Researcher: The target is a DUF2023 domain-containing protein from Porphyromonas.

Target sequence: MGVLSHLTYEYHKKLRSLALYTFHSSLKGEVENWLCSRHIEYILQEVTPVKYNVFFGDGPCLDVIRHIGDDKPLAEYTPEEDFMLGIMLGYDRLEQCRRYQKRVDLSREIETH

Starting binder: SLSDVLFVAEFEDSDGNTVELEVRRNSDGTYSVRVTDPDGKEYESDDLSEMVRLFAEMLSKEFN

This is the structural model for those sequences.
Amino acid sequence: MGVLSHLTYEYHKKLRSLALYTFHSSLKGEVENWLCSRHIEYILQEVTPVKYNVFFGDGPCLDVIRHIGDDKPLAEYTPEEDFMLGIMLGYDRLEQCRRYQKRVDLSREIETH
Amino acid sequence: SLSDVLFVAEFEDSDGNTVELEVRRNSDGTYSVRVTDPDGKEYESDDLSEMVRLFAEMLSKEFN
């Protein structure tokens, strides 16, 4: 709950417009209650039977997540979708560019094999 | 307007020029993505992947 509390603080302070929190399924009820009681909009995603993601933040940002596909795991994101997510989460732009190129290069290698 | 702006990312190069990515939802429920290069030229498409690729490559070229 410490990570969720910190991300919520950053969101309330407008230091981020979108947050992603990954947690054990035993916390599902607690996480939903935390966000609902604070009137924070969110998308809950089951990754495995024991692992969940929650995206939370501004409605427009969540609409972009829904457009990408809120029912697929992050591992299934294309390099472009992953890059977009990283930018939306406020991650460092240079690191996201490097990550994008690495993922594009990896995808190209898989296709040639 | 009749469209909703969902997300904007703007980054400034060392000369003060900007690159921008804007995602909108149109009134008919379709999505538009616009990329603006450092010279102010605009590229627009409903293909998120195409526009994100353009933006990522542009950003890598101008700032890496």
């Amino acid at each position: 709950m410490g990570v969720l509390s910190h991300l919520t603080y950053e969101y309330h302070k407008k230091l981020r417009s979108l947050a992603l929190y990954t947690f054990h399924s035993s916390l599902k009820g607690e996480v939903e209650n935390w966000l609902c009681s604070r009137h924070i909009e969110y998308i809950l995603q089951e990754v495995t039977p024991v692992k969940y993601n929650v995206f939370f933040g501004d409605g427009p940002c969540l609409d972009v997540i829904r457009h990408i596909g809120d029912d697929k795991p992050l591992a299934e994101y294309t390099p472009e979708e992953d890059f977009m997510l990283g930018i939306m989460l406020g991650y460092d732009r240079l690191e996201q560019c490097r990550r994008y190129q690495k993922r594009v290069d990896l995808s190209r290698e898989i296709e040639t094999h | 307007s009749l469209s909703d702006v969902l997300f904007v990312a703007e980054f400034e190069d060392s000369d003060g020029n900007t690159v921008e990515l804007e995602v909108r939802r149109n009134s008919d429920g379709t999505y538009s993505v616009r990329v603006t290069d450092p010279d102010g030229k605009e590229y627009e498409s409903d293909d998120l992947s195409e526009m994100v690729r353009l933006f990522a490559e542009m950003l890598s070229k101008e700032f890496n």

Modeller: All structures and binding outcomes here are computed predictions, not measurements.

Researcher: Is the binder variant p.Ala56Val worth pursuing?

Modeller: No, predicted binding is far worse. Ala56, on the binder's helix, rests against target Phe83 and Tyr100. With valine, no reliable pose emerges, leaving the cause unclear.

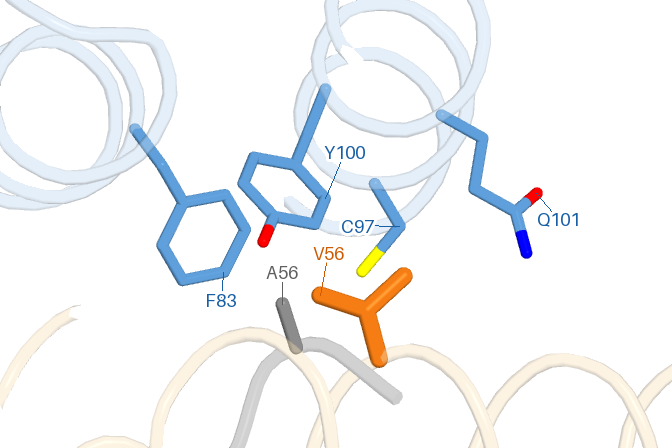
Replacement p.Ala56Val (old side chain gray, new orange) beside target Phe83, Cys97 and Tyr100 (blue). Here and below, any dashes link polar atoms that lie close in one sampled model; a bond that most other predictions lack is treated as absent in the text.

Researcher: Would p.Leu6Ala + p.Phe7Leu + p.Leu59Arg leave binding unaffected?

Modeller: No, predicted binding drops sharply. Binder strand residues Leu6 and Phe7 cover a patch including target Val64, Ile87 and Met88, while helical Leu59 meets target Arg93 and Cys97. The variant has no dependable placement, perhaps through lost hydrophobic coverage.

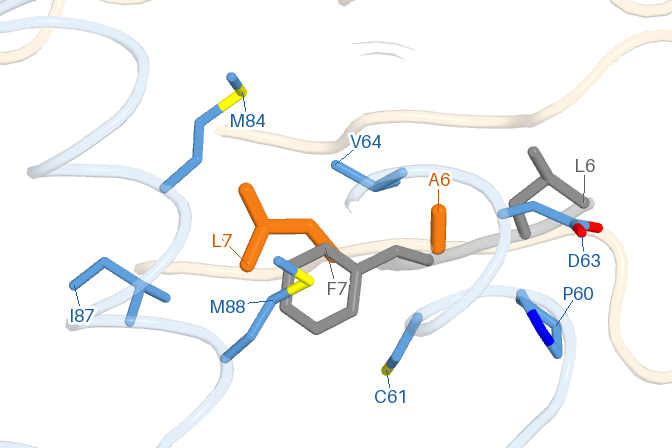
Replacements p.Leu6Ala + p.Phe7Leu beside target Val64, Ile87 and Met88.

Researcher: Should I expect p.Tyr31Ile + p.Ala56Val + p.Ser60Glu to boost binding?

Modeller: Yes, a boost is predicted, making this the running best. Binder Ile31 keeps target His67, Val56 adds target Cys97, and Glu60 only grazes the surface. Valine hurts alone, so its effect apparently depends on its companions.

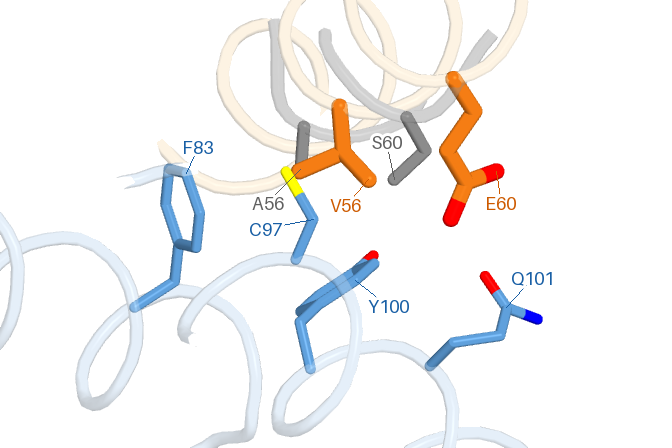
Replacements p.Ala56Val + p.Ser60Glu beside target Phe83, Cys97, Tyr100 and Gln101.

Researcher: Does binding get worse or better with p.Phe11Leu + p.Arg25Gln + p.Arg53Tyr + p.Phe55Tyr?

Modeller: Far worse in the prediction, with no settled pose. The binder gives up arginines that form salt bridges with target Asp63 and Glu80, and alters rings touching target Arg93 and Phe83. No single replacement can be blamed.

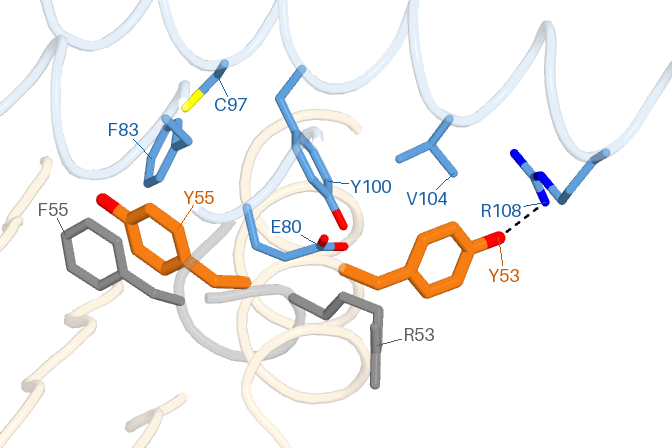
Replacements p.Arg53Tyr + p.Phe55Tyr beside target Glu80, Phe83 and Tyr100.

Researcher: Is p.Phe7Tyr + p.Val52Ile + p.Arg53Lys + p.Val56Gln worth pursuing?

Modeller: No, expected binding is much weaker, and placement is uncertain. Binder Phe7 sits against target Ile87 and Met88, and Val56 against target Phe83. Polar groups may be costly to bury there.

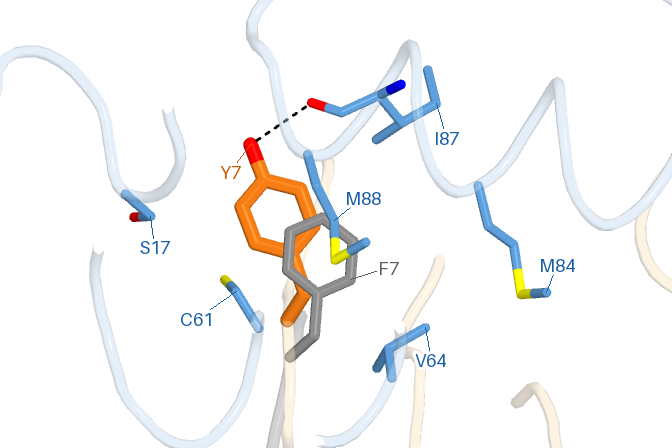
Replacement p.Phe7Tyr beside target Met84, Ile87 and Met88.

Researcher: Is it true that p.Val23Ile leaves binding unaffected?

Modeller: No, modelled binding drops. This second-strand position still touches target Val64 and Met84, but binder Leu21 loses that methionine, suggesting the extra methyl disturbs nearby packing.

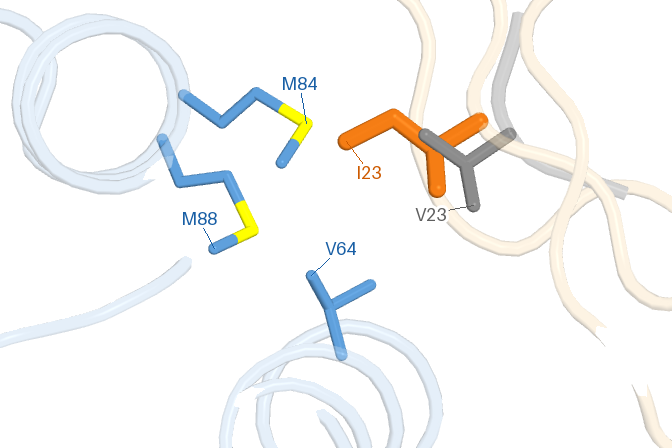
Replacement p.Val23Ile beside target Val64, Met84 and Met88.

Researcher: Should I expect a boost from p.Phe11Glu?

Modeller: Yes, predicted binding improves, and this becomes the running best. The binder's first-strand phenylalanine lies against target Arg93. Glutamate keeps that contact and adds a salt bridge, so charge pairing probably explains the gain.

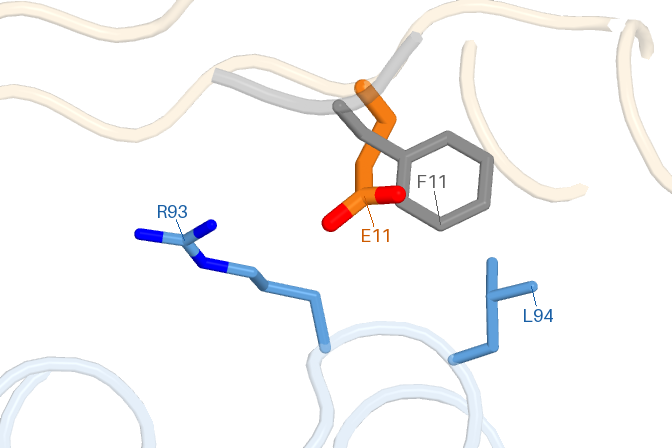
Replacement p.Phe11Glu beside target Arg93 and Leu94.

Researcher: Is binding worse or better with p.Leu2Asp + p.Glu10Tyr + p.Val19Tyr?

Modeller: Worse, by prediction. None of these positions engages the target firmly before or after, but binder Glu11 loses its bridge to target Arg93, a possible indirect cause.

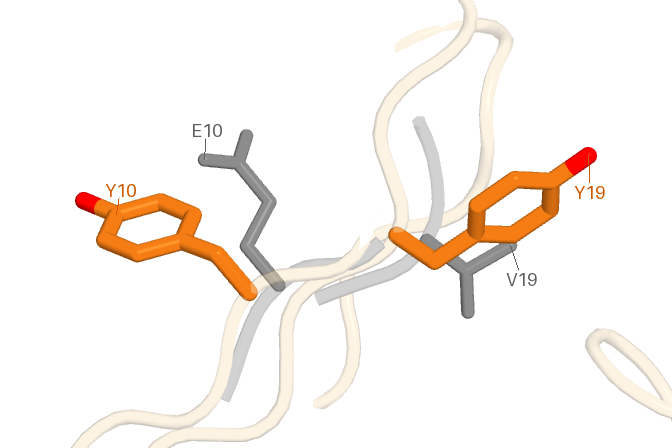
Replacements p.Glu10Tyr + p.Val19Tyr, with no target residue close enough to draw.

Researcher: Is p.Ser14Lys + p.Val23Ile + p.Thr30Ile + p.Leu48Trp worth pursuing?

Modeller: Yes, it is predicted to bind better and becomes the running best. On the binder's helix, Leu48 hardly reaches the target, whereas tryptophan spans target His67, Ile68, Glu81 and Met84. Binder Ile23 keeps the valine's partners, Lys14 and Ile30 make no lasting contact, and Arg53 loses its salt bridge. The broad ring plausibly helps, though it is not isolated.

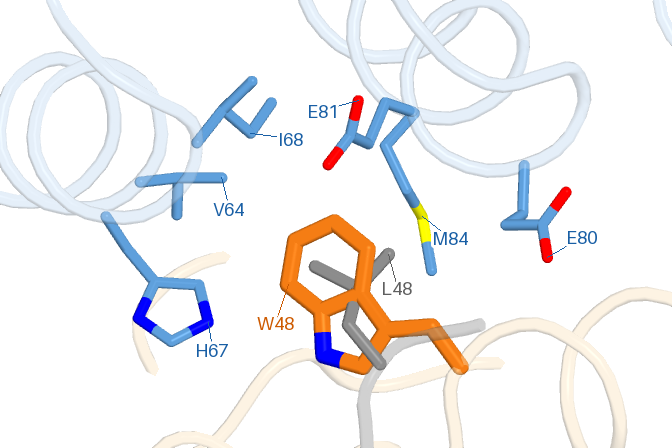
Replacement p.Leu48Trp beside target His67, Ile68, Glu81 and Met84.

Researcher: Would p.Ile23Tyr + p.Arg25Lys + p.Val52Ile leave binding unaffected?

Modeller: Yes, predicted binding is essentially unaffected, so the running best stays. Binder Tyr23 hydrogen-bonds to the backbone of target Met84, which binder Ile52 also reaches, but Lys25 lacks the bridge to target Asp63. Gains and losses may cancel.

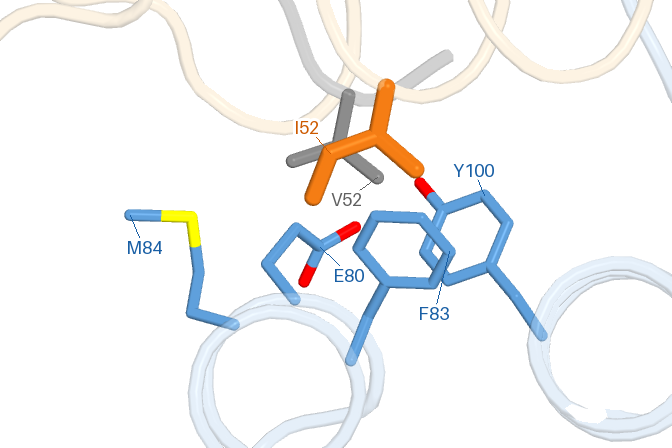
Replacement p.Val52Ile beside target Glu80, Phe83, Met84 and Tyr100.

Researcher: Should p.Leu6His + p.Glu11Asp + p.Arg25Tyr + p.Phe55Val boost binding?

Modeller: No, expect a steep decline, without a trustworthy pose. Removing the charge paired with target Asp63 could contribute, as could disturbed packing against target Val64, Phe83 and Leu94.

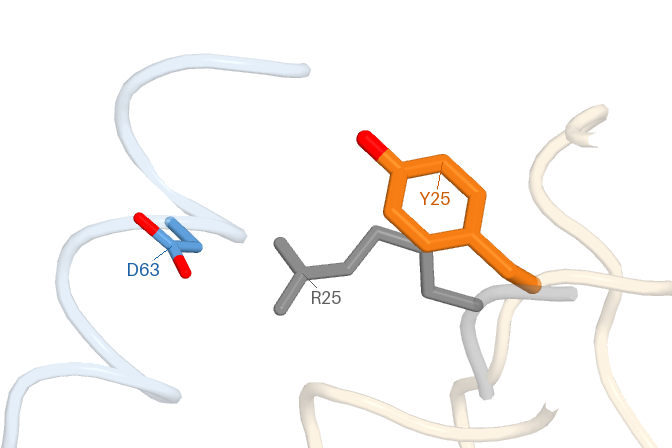
Replacement p.Arg25Tyr, overlaid on the earlier pose, beside target Asp63.

Researcher: Does p.Val56Ala make binding worse or better?

Modeller: Far worse, as modelled. Binder Val56 touches target Phe83, Cys97 and Tyr100, while alanine keeps only the cysteine. Valine's bulk seems to fill this site now, although the starting design favors alanine.

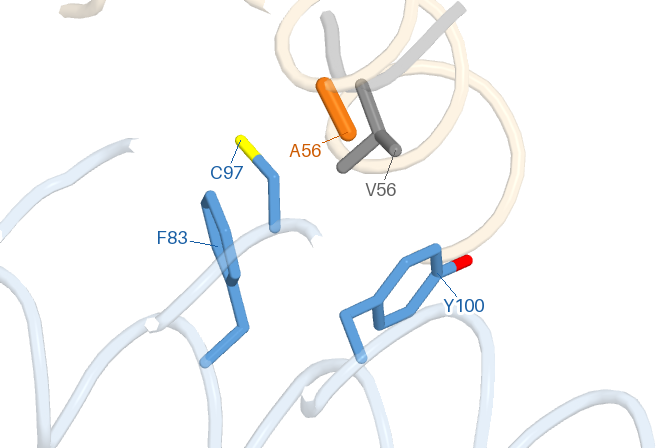
Replacement p.Val56Ala beside target Phe83, Cys97 and Tyr100.

Researcher: Is p.Leu6Gly + p.Glu10Ala + p.Trp48Gln + p.Glu60Ala worth pursuing?

Modeller: No, computed binding is far weaker, with no clear docking. The binder loses both its leucine against target Pro60 and Val64 and its broad tryptophan ring, probably sacrificing too much nonpolar surface.

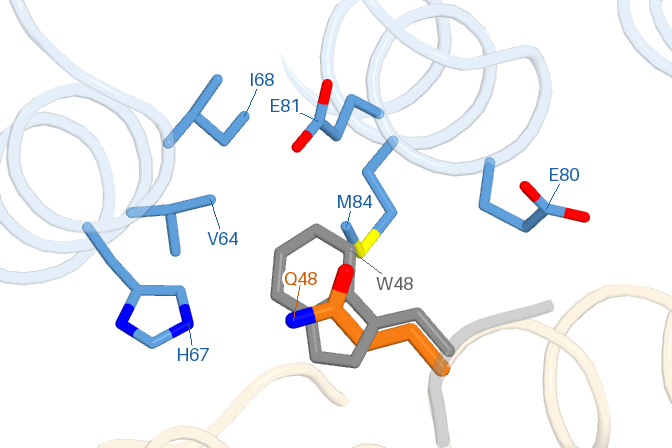
Replacement p.Trp48Gln beside target His67, Ile68, Glu81 and Met84.

Researcher: Would binding be unaffected by p.Trp48Ala + p.Arg53Phe + p.Asn64Tyr?

Modeller: No, a large drop is predicted. Binder Ala48 retains target Met84 but loses His67, Ile68 and Glu81. The other two positions have little contact either way, making the missing tryptophan the likeliest cause.

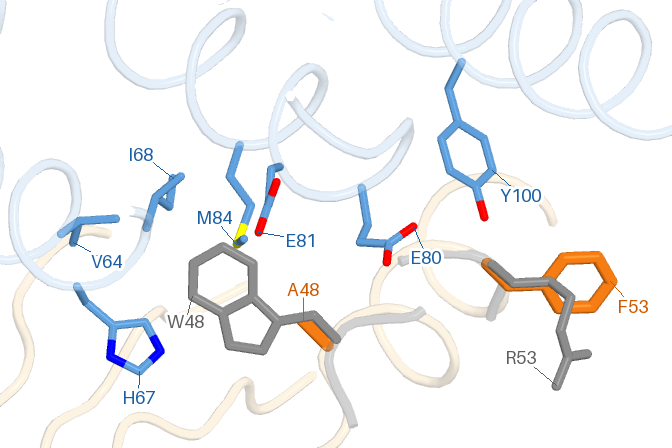
Replacements p.Trp48Ala + p.Arg53Phe beside target His67, Ile68, Met84 and Tyr100.

Researcher: Should I expect p.Glu62Gln to boost binding?

Modeller: No, expect essentially no change, and the running best stays. On the binder's helix, glutamate touches target Leu94 and glutamine does not, so that contact looks dispensable.

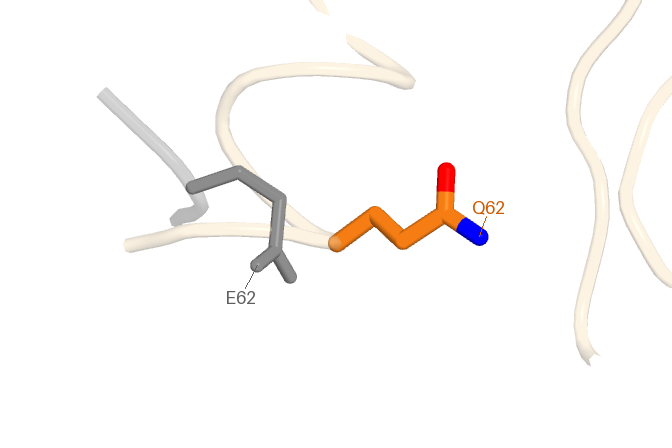
Replacement p.Glu62Gln, with the old binder overlaid on the new pose and no target residue nearby.

Researcher: Is binding worse or better with p.Phe7Val + p.Glu11Pro + p.Leu21Arg + p.Ile23Met?

Modeller: Much worse in the prediction, with no convincing pose. In the binder, valine may underfill Phe7's site against target Cys61, Ile87 and Met88, proline may distort the strand, and arginine brings charge where Leu21 meets target Met84.

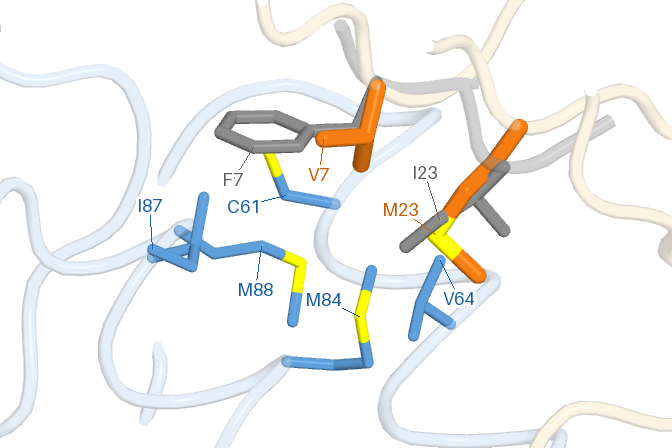
Replacements p.Phe7Val + p.Ile23Met beside target Val64, Met84, Ile87 and Met88.

Researcher: Is p.Ile23Val + p.Arg25Asn + p.Phe63Glu worth pursuing?

Modeller: No, predicted binding is far worse. Binder Phe63, on the helix, lies against target Leu94, Cys97 and Arg98, with a backbone hydrogen bond to the last. Glutamate loses all of this. Binder Asn25 forfeits the bridge to target Asp63, while binder Val23 keeps its partners, so the two losses probably dominate.

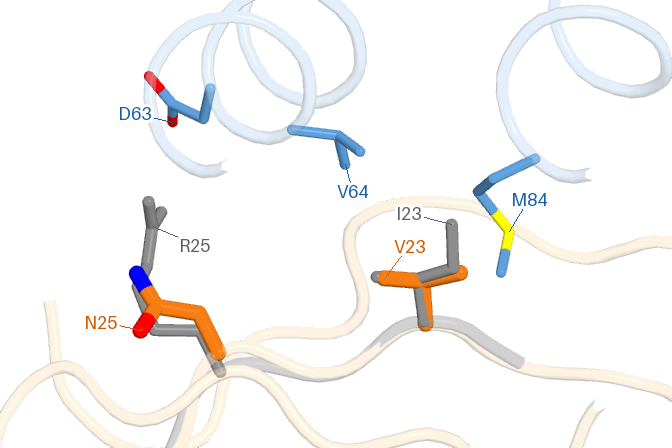
Replacements p.Ile23Val + p.Arg25Asn beside target Asp63, Val64 and Met84.

Researcher: Would p.Leu6Phe + p.Ile23Val + p.Ile31Thr + p.Phe63Tyr leave binding unaffected?

Modeller: No, modelled binding falls steeply, and the pose is unresolved. The replaced residues touch target Val64, His67, Met84 and Leu94, among others. Altered size or added polarity may spoil the fit.

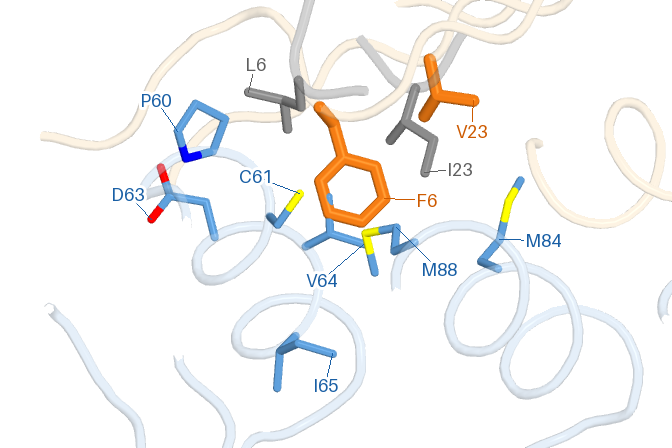
Replacements p.Leu6Phe + p.Ile23Val, overlaid on the earlier pose, beside target Pro60, Val64 and Met84.

Researcher: Which design is best overall?

Modeller: The one carrying p.Phe11Glu + p.Ser14Lys + p.Val23Ile + p.Thr30Ile + p.Tyr31Ile + p.Leu48Trp + p.Ala56Val + p.Ser60Glu. It is predicted to bind far better than the start, with a confidently modelled interface.

Final binder: SLSDVLFVAEEEDKDGNTVELEIRRNSDGIISVRVTDPDGKEYESDDWSEMVRLFVEMLEKEFN

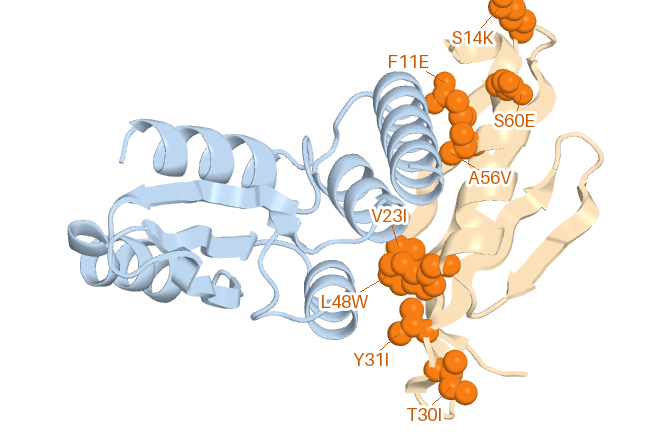
The final complex, with the target pale blue, the binder pale orange and changed side chains as orange spheres.

Researcher: What does this target want from a binder?

Modeller: The predictions favor broad hydrophobic coverage of its helices. On the binder's strands, that means aliphatic Leu6, Leu21 and Ile23 and aromatic Phe7, facing target Val64, Met84, Ile87 and Met88. On the binder's helix, they favor a large ring at 48 against target His67 and Ile68, Val52, Phe55 and Val56 around target Phe83, and Phe63 against target Leu94.

Complementary charges also appear useful. Binder Arg25 pairs with target Asp63, and binder Glu11 is favored when it bridges to target Arg93, although it ends up against target Leu94.

The predictions generally disfavor shrinking the hydrophobic anchors or making them polar, though most of that evidence comes from combined replacements. Binder positions 23 and 56 need judging in context, since a replacement that hurts alone can belong to a better combination.